# Shaping a nanobody against the regulator of nucleoside diphosphate kinase

The starting design was a 117-residue nanobody that sat against a largely helical patch of its target, the regulator of nucleoside diphosphate kinase from an Ignavibacteriota bacterium. All structures and binding effects described here were predicted by computer, and none was measured at the bench.

Target sequence: MKKSIYITDFDMRRFKWLANNAAKFDELYKKNIYRLEKELEKALIVEPKEIPPSVITMYTTYKIKDLATDKENTYTLVFPFDADTGQNKISILTQIGVSSIGLSSGDVIEFEDASGKRKIEIVEIIYQPEREGLFYS

Starting nanobody: QVQLQESGGGLVQPGGSLRLSCAASGSTFSRLIVGWYRQAPGKQRELVAAIGSNGITFYADSVKGRFTISRDNAKNTVYLQMNSLKPEDTAVYYCTAFDIRRAQEYWGQGTQVTVSS

In silico complex, binder last:
């Protein structure tokens, strides 16, 4: 309920398609589609040229830090059909993926998994397509 | 920018088999999500089968076990193998594709499948 997030109208269009269609491909996606829809309800929609360079958009590469273990990971946020754990490409329809969209450096995600409660800090935006002038990645 | 061309429709006896093909031109085929819809006279269009770029498949309950969707990225083609056909499978079958990287949906013109004695 707290903070609105910025999402590009291009990503929003793709998220709408995903929400309408992806559950038909795999029951696994249903839970995270619901989570994605909840995140999008309060999104501020901007054109790609207007997105702040510090915001995680689709195909952004960013670094996170698990605040309990200090372990850092670098991910690229992708759609499900581009996911590849070996290349650190995480799907928007994973718990970390859906929680990352629209966040900026310094933001913290809280969630619970099999290991218990986790706090994950967004440390750095390494590459954002829109910051580099690539508005339709 | 993607064009879809269906082929393989026709008349077949109950219990028979038919293979539909959907050839895509234009965009990079390997990232397309491709599916088949069908529409019988007087009925709403329904999703029959779909295959994602990563090979994950979906089938409507009415066709599970009888239909198989597959893709051949080298030929930019998706196939729908339809076995054990029933009169209720009679419909126009449409190939559809979605390019997630362009946020664009494409439809073919449809091909008629008729299952009749």
């Amino acid at each position: 309920m707290k903070k609105s997030i910025y999402i590009t109208d291009f990503d929003m269009r793709r998220f709408k398609w995903l929400a309408n269609n992806a559950a038909k491909f795999d029951e696994l996606y249903k839970k995270n589609i619901y989570r994605l829809e909840k995140e999008l309800e309060k999104a501020l929609i901007v054109e790609p040229k207007e997105i702040p360079p510090s915001v995680i958009t689709m195909y952004t590469t960013y670094k996170i830090k698990d605040l309990a273990t200090d372990k850092e990971n670098t991910y690229t946020l992708v759609f499900p059909f581009d996911a590849d754990t070996g290349q650190n490409k995480i799907s928007i329809l994973t718990q970390i993926g859906v929680s990352s969209i629209g966040l900026s450096s310094g933001d913290v995600i809280e969630f619970e998994d099999a290991s218990g409660k986790r706090k994950i800090e967004i440390v750095e935006i390494i590459y954002q397509p829109e910051r580099e002038g690539l508005f339709y990645s | 920018q993607v064009q879809l061309q269906e082929s393989g429709g026709g008349l077949v006896q109950p219990g028979g088999s038919l293979r539909l093909s959907c050839a895509a031109s234009g965009s990079t085929f390997s990232r397309l999500i491709v599916g088949w819809y069908r529409q019988a006279p007087g009925k709403q269009r329904e999703l029959v089968a779909a295959i994602g770029s990563n090979g994950i498949t979906f089938y409507a309950d009415s066709v599970k076990g009888r239909f198989t969707i597959s893709r051949d990225n080298a030929k930019n083609t998706v196939y729908l193998q339809m076995n054990s056909l029933k009169p209720e499978d009679t419909a126009v079958y449409y190939c559809t594709a979605f390019d997630i990287r362009r946020a664009q949906e494409y439809w073919g013109q449809g091909t008629q499948v008729t299952v009749s004695s």

Residues are numbered sequentially along each chain, without an antibody numbering scheme.

The target offered a cluster of aromatic rings. From the nanobody's CDR1, I33 rested against target W17, F25 and F81. In CDR2, A50 met target F25, N54 leaned on target F81, and S53 formed a hydrogen bond to the backbone of that same residue. Binder F58 and the framework residue L47 both lay against target K24.

In CDR3, F98 touched target W17, while I100 lay against target W17 and F79 and used its backbone to hydrogen-bond with target R14. Binder R101 rested on target Y59 and formed a salt bridge with target D82. Binder A103 nestled against the target's helical residues F10, R13 and R14. This design served as the first running best.

## 1. N54→R/R101→M

The opening pair of replacements, N54→R/R101→M, was predicted to weaken binding. It put a long, charged side chain where asparagine had met target F81, and removed the charge that had paired with target D82. The new design could not be placed reliably on the target, so its contacts were unknown, and neither replacement could be singled out. The starting design remained the running best.

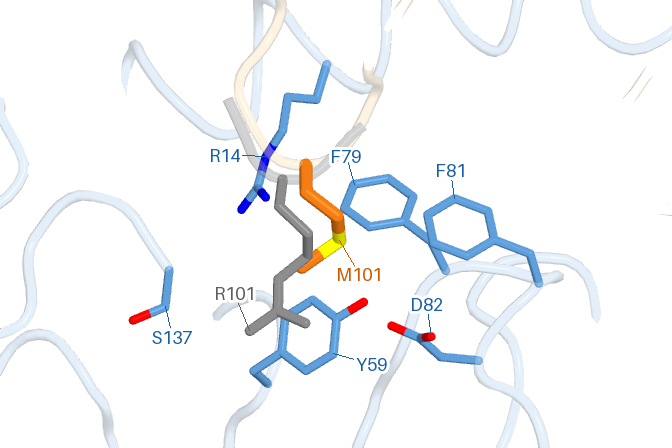
Binder R101→M is shown near target Y59, F81 and D82, with the old side chain in gray, the new one in orange and target residues in blue. Dashes in these pictures mark polar contacts in a single prediction; the text counts only contacts that most of the models share.

## 2. S53→G

With S53→G, predicted affinity was essentially unchanged. Serine had hydrogen-bonded to the backbone of target F81, whereas glycine only grazed that residue. The bond apparently added little, as can happen when water competes for the same partners. The running best kept its serine.

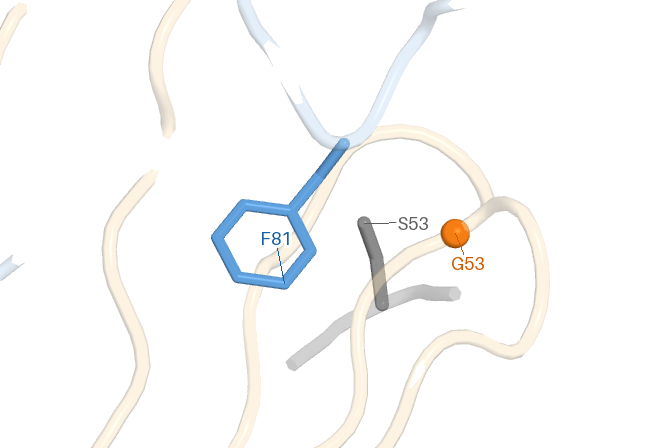
Binder S53→G is shown beside target F81.

## 3. R101→F/A103→D

The design carrying R101→F/A103→D was expected to be a weaker binder. Phenylalanine might in principle have suited target Y59, and aspartate might have paired with target R13 or R14, but no dependable arrangement of the complex emerged. Stripping water from a charge in the space alanine had occupied was one possible cost, and fitting a rigid ring at 101 was another. Both replacements were dropped.

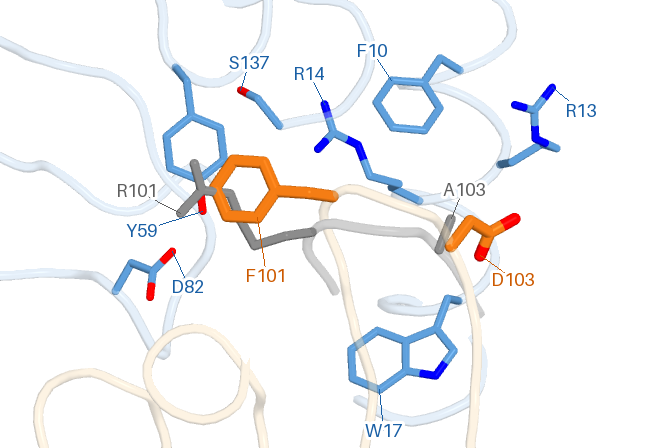
Binder R101→F/A103→D is shown with target residues including R13, R14, Y59 and D82.

## 4. I33→V

Shortening a CDR1 side chain by I33→V made no appreciable difference to predicted binding. Valine still reached target W17 and F81, but no longer F25. Around it, binder Y37 gained a hydrogen bond to target N21, binder L47 reached target F25, and binder I100 shifted its packing from target W17 to R14. Binder F58 lost touch with target K24. These gains and losses may have balanced out, and isoleucine stayed.

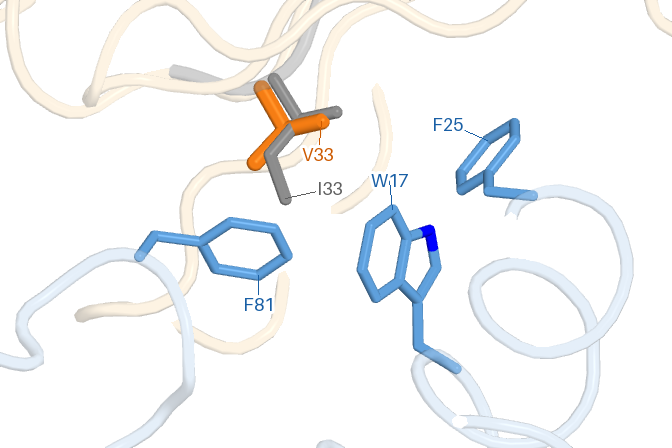
Binder I33→V is shown among target W17, F25 and F81.

## 5. R101→L

R101→L was expected to leave affinity about where it was. Leucine preserved the contact with target Y59 but could not form the salt bridge to target D82. Elsewhere, binder Y37 picked up a hydrogen bond to target N21, and binder I33 lost its contact with target F25. The salt bridge therefore seemed dispensable, at least with leucine covering the tyrosine. The running best did not change.

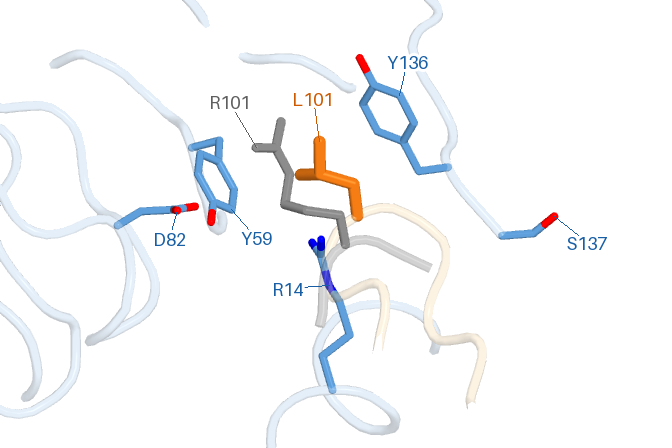
Binder R101→L is shown with target R14, Y59, D82, Y136 and S137.

## 6. F98→L

Weaker binding was predicted for F98→L. Phenylalanine had rested against target W17, and with leucine the nanobody's position became uncertain. Since both side chains are hydrophobic, the result suggested that the size or flat face of the ring mattered beside the tryptophan. F98 was retained.

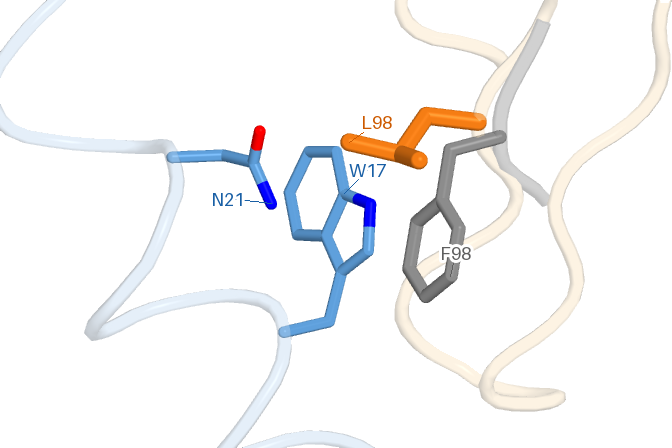
Binder F98→L is shown near target W17 and N21, with the variant laid onto the earlier design's pose.

## 7. I100→Q/A103→E

Together, I100→Q/A103→E were expected to reduce affinity sharply. A polar amide replaced the isoleucine that had met target W17 and F79, and a long acidic side chain replaced the alanine beside target F10, R13 and R14. The model gave no trustworthy placement. Losing nonpolar contact at either position could have been responsible, and neither replacement was kept.

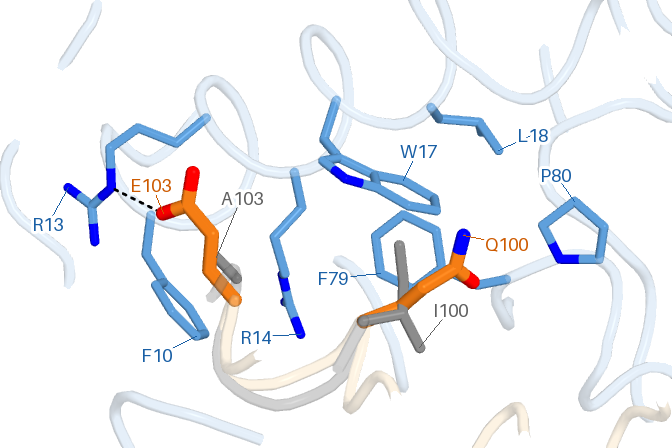
Binder I100→Q/A103→E is shown with target residues including F10, R13, R14, W17 and F79.

## 8. I33→Q

On its own, I33→Q was predicted to weaken binding greatly. Isoleucine had sat among target W17, F25 and F81, and the glutamine design found no well-defined seat. An amide among those rings would probably shed water without finding good hydrogen-bond partners. Given that valine had been tolerated, nonpolar character seemed more important here than exact size. I33 stayed in place.

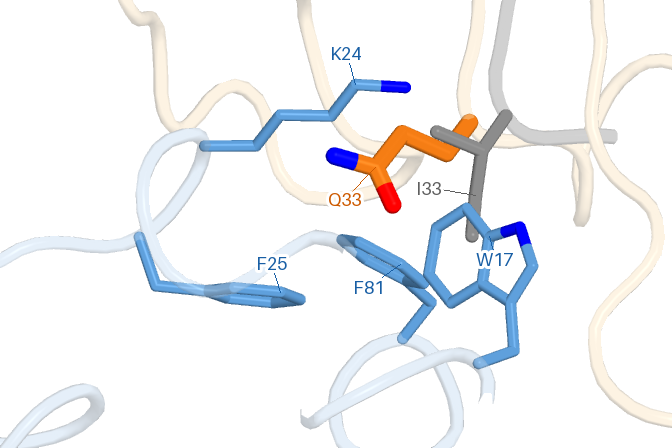
Binder I33→Q is shown with target W17, K24, F25 and F81.

## 9. F58→D

F58→D gave a design expected to be a weaker binder. An acid near target K24 might look attractive, but lysine also has a long hydrocarbon stem against which a ring can lie. Aspartate may have sacrificed that kind of contact, although the modelled complex was too uncertain to show it. The starting design was still the running best.

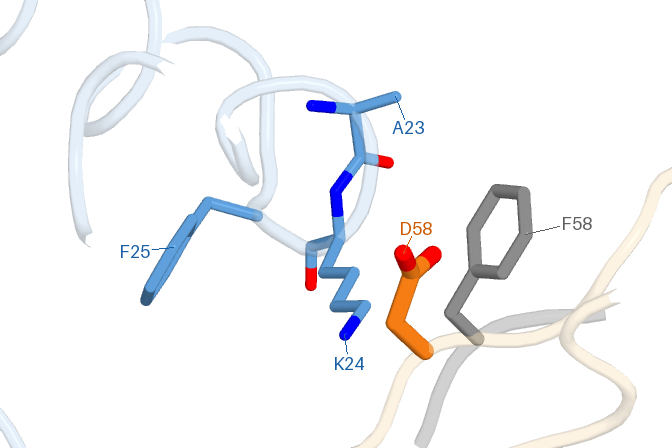
Binder F58→D is shown beside target A23, K24 and F25.

## 10. G52→A/F58→L

The CDR2 pair G52→A/F58→L was predicted to strengthen binding substantially. Glycine had scarcely reached target F25 and F81, whereas alanine's methyl group pressed against both. Leucine kept the contact with target K24 and added F25, which binder I56 now touched as well. Meanwhile, binder L47 left target K24, and binder A103 left target F10.

Fuller coverage of target F25 was a plausible explanation, though this design could not divide the credit between its replacements. It became the running best, carrying both forward.

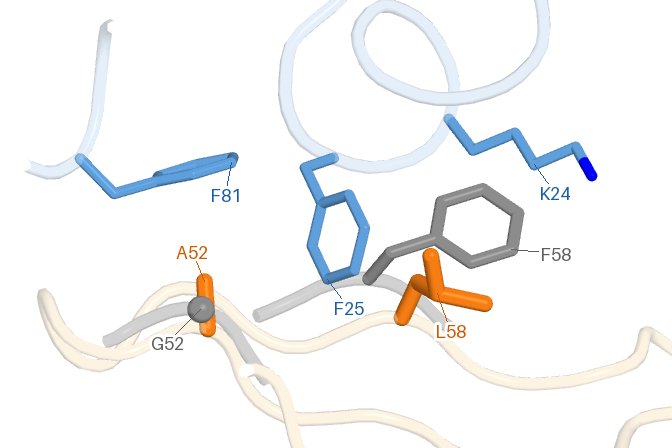
Binder G52→A/F58→L is shown with target K24, F25 and F81.

## 11. N54→S

N54→S was expected to reduce affinity markedly. In the running best, asparagine only brushed target Y29 and F81, yet with serine the complex could no longer be modelled with confidence. Such light contacts did not explain so large an effect; the asparagine may have helped shape CDR2. It was retained.

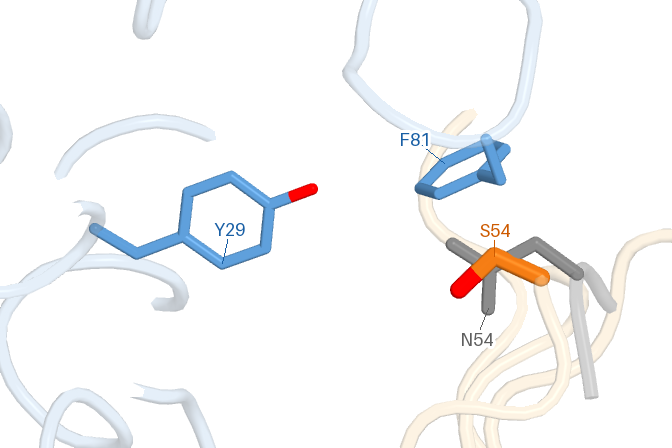
Binder N54→S is shown near target Y29 and F81.

## 12. A103→P

A much weaker binder was expected from A103→P. Alanine had been resting on target R14, and proline reached target F10 and R13 as well, so the contacts alone did not account for the loss. Proline restricts the backbone and lacks an amide hydrogen, either of which might have suited CDR3 poorly. The replacement was discarded.

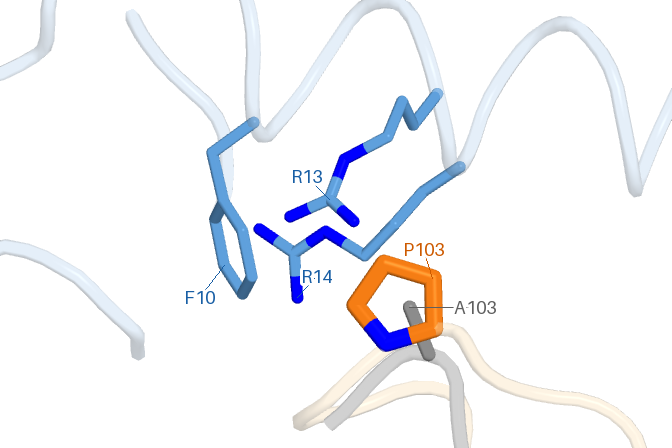
Binder A103→P is shown against target F10, R13 and R14.

## 13. I100→V

Trimming one carbon with I100→V was predicted to weaken binding severely. Valine touched target W17 and F79, just as isoleucine had. The unchanged partners offered no explanation, although the shorter side chain may have filled the space beside those rings less snugly. The running best kept isoleucine.

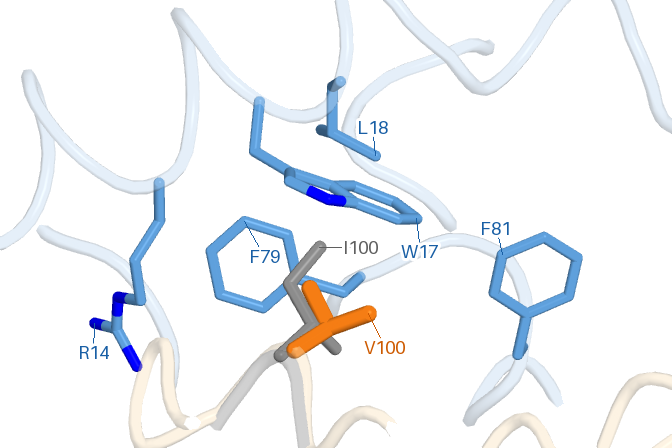
Binder I100→V is shown with target R14, W17, L18, F79 and F81.

## 14. I100→F

Enlarging the same position with I100→F was expected to reduce affinity greatly. Phenylalanine kept target W17 and F79 as partners and added both packing and a backbone hydrogen bond to target R14, while binder A103 regained target F10. However, binder R101 lost its own backbone hydrogen bond to target R14, and binder A52 and I56 both came away from target F25.

The larger ring may have nudged the nanobody enough to loosen CDR2. Taken with the valine result, this suggested a narrow size preference, and I100 remained.

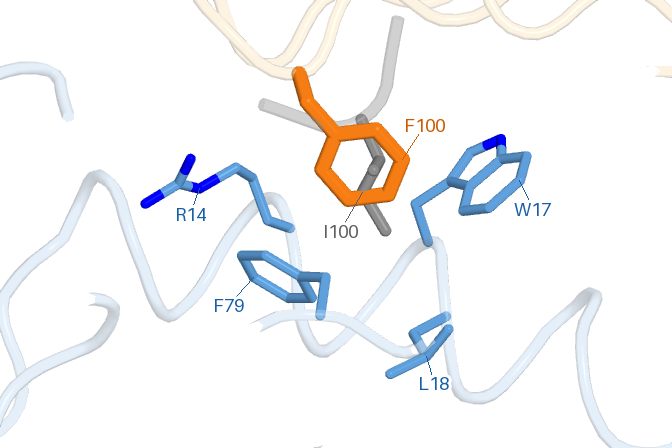
Binder I100→F is shown among target R14, W17, L18 and F79.

## 15. A103→S

Adding a hydroxyl through A103→S was expected to enhance affinity. Serine maintained the contact with target R14, reached target F10 and formed a hydrogen bond to target R13. It seemed small enough to fit against the helix while offering a polar partner, without proline's backbone restriction. This design became the running best, with S103 joining A52 and L58.

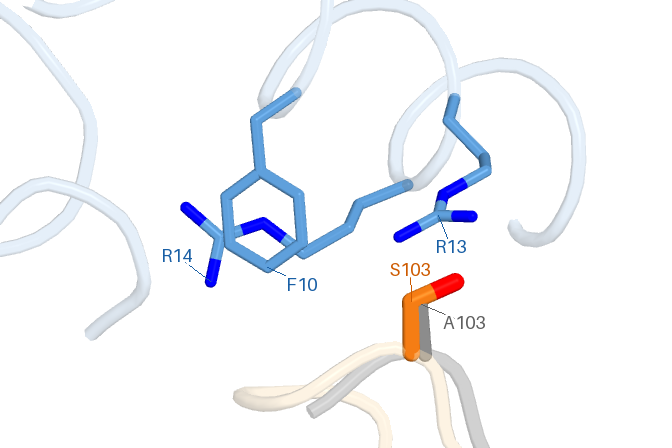
Binder A103→S is shown beside target F10, R13 and R14.

## 16. F98→L/R101→K

The combination F98→L/R101→K was predicted to weaken binding by a wide margin. It removed the ring beside target W17 and changed the residue that had lain on target Y59 and hydrogen-bonded through its backbone to target R14. No reliable picture of the new contacts emerged. F98→L had already been unfavorable alone and probably contributed, but the lysine's share was unknown. Neither was carried forward.

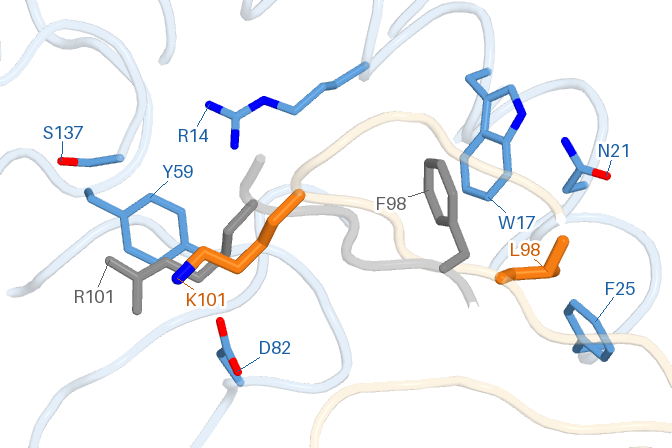
Binder F98→L/R101→K is shown with target residues including R14, W17, Y59 and D82.

## 17. L58→F

With L58→F, which restored the original residue, the design was expected to be a stronger binder. Both side chains lay against target K24 and F25, so the identity of the partners did not explain the difference. A broad aromatic ring may have covered the lysine stem and neighboring phenylalanine more fully. This design became the running best, retaining A52 and S103.

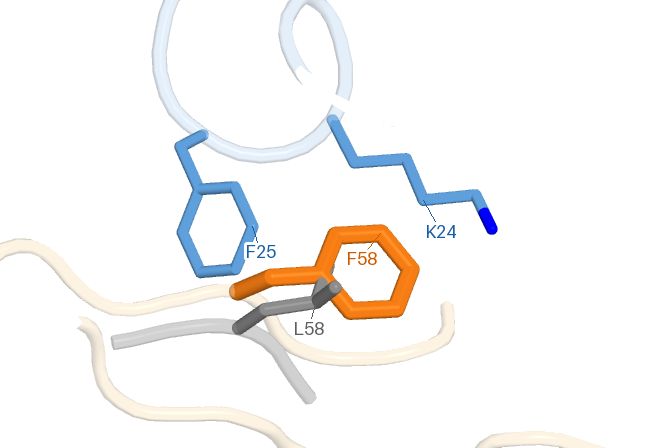
Binder L58→F is shown against target K24 and F25.

## 18. N54→T/S103→P

N54→T/S103→P was expected to reduce affinity steeply. Threonine introduced a branched side chain where asparagine had met target F81, and proline removed the hydroxyl at the position that had hydrogen-bonded to target R13. The binding geometry was left unresolved. Earlier designs had shown both positions to be sensitive, so either could have contributed, and the running best stood.

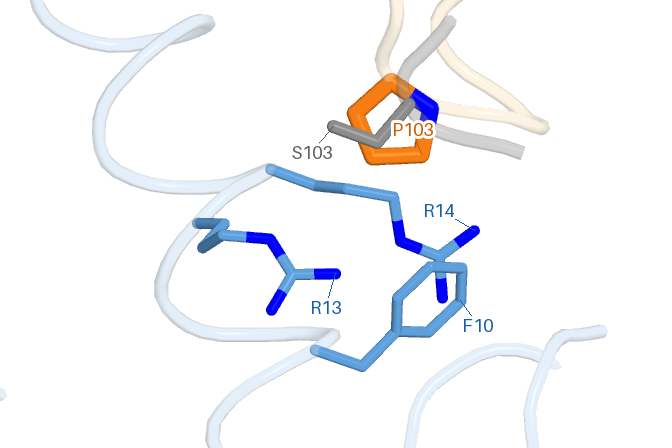
Binder S103→P is shown with target F10, R13 and R14.

## The overall best and what the target favored

The overall best was design 17, which differed from the start by G52→A/A103→S and was expected to be a much stronger binder, with a confidently modelled interface.

Final nanobody: QVQLQESGGGLVQPGGSLRLSCAASGSTFSRLIVGWYRQAPGKQRELVAAIASNGITFYADSVKGRFTISRDNAKNTVYLQMNSLKPEDTAVYYCTAFDIRRSQEYWGQGTQVTVSS

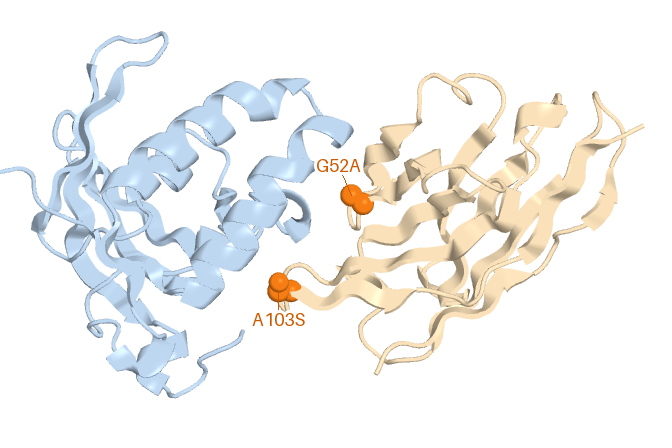
The whole final complex is shown with the target in pale blue, the binder in pale orange and the side chains that differ from the start as orange spheres.

The predictions favored closely fitted nonpolar side chains over the target's aromatic patch. Binder position 33 suited isoleucine or valine against target W17 and F81. Position 100 was stricter, with isoleucine preferred to both valine and phenylalanine and finally meeting target W17, L18 and F79. Aromatic rings were favored at binder 98, against target W17, and at binder 58, against target K24 and F25. Binder A52, though never tested alone, added a methyl group against target F25 and F81, with binder A50 and I56 also covering the first of those rings.

Among the binder's polar residues, the predictions favored serine at 103, within hydrogen-bonding reach of target R13, and asparagine at 54, beside target F81. The hydrogen bond from binder S53 and the salt bridge from binder R101 seemed less important, and leucine could stand in at 101 against target Y59.

The binder replacements to avoid, on these predictions, were glutamine at 33, serine at 54, aspartate at 58, leucine at 98, a smaller or larger side chain at 100, and proline at 103. Designs placing an acid at 103 also fared poorly, though each carried a second replacement. Overall, the modelled target favored a snug hydrophobic fit on its rings, with a small hydrogen-bonding side chain beside its helical arginines.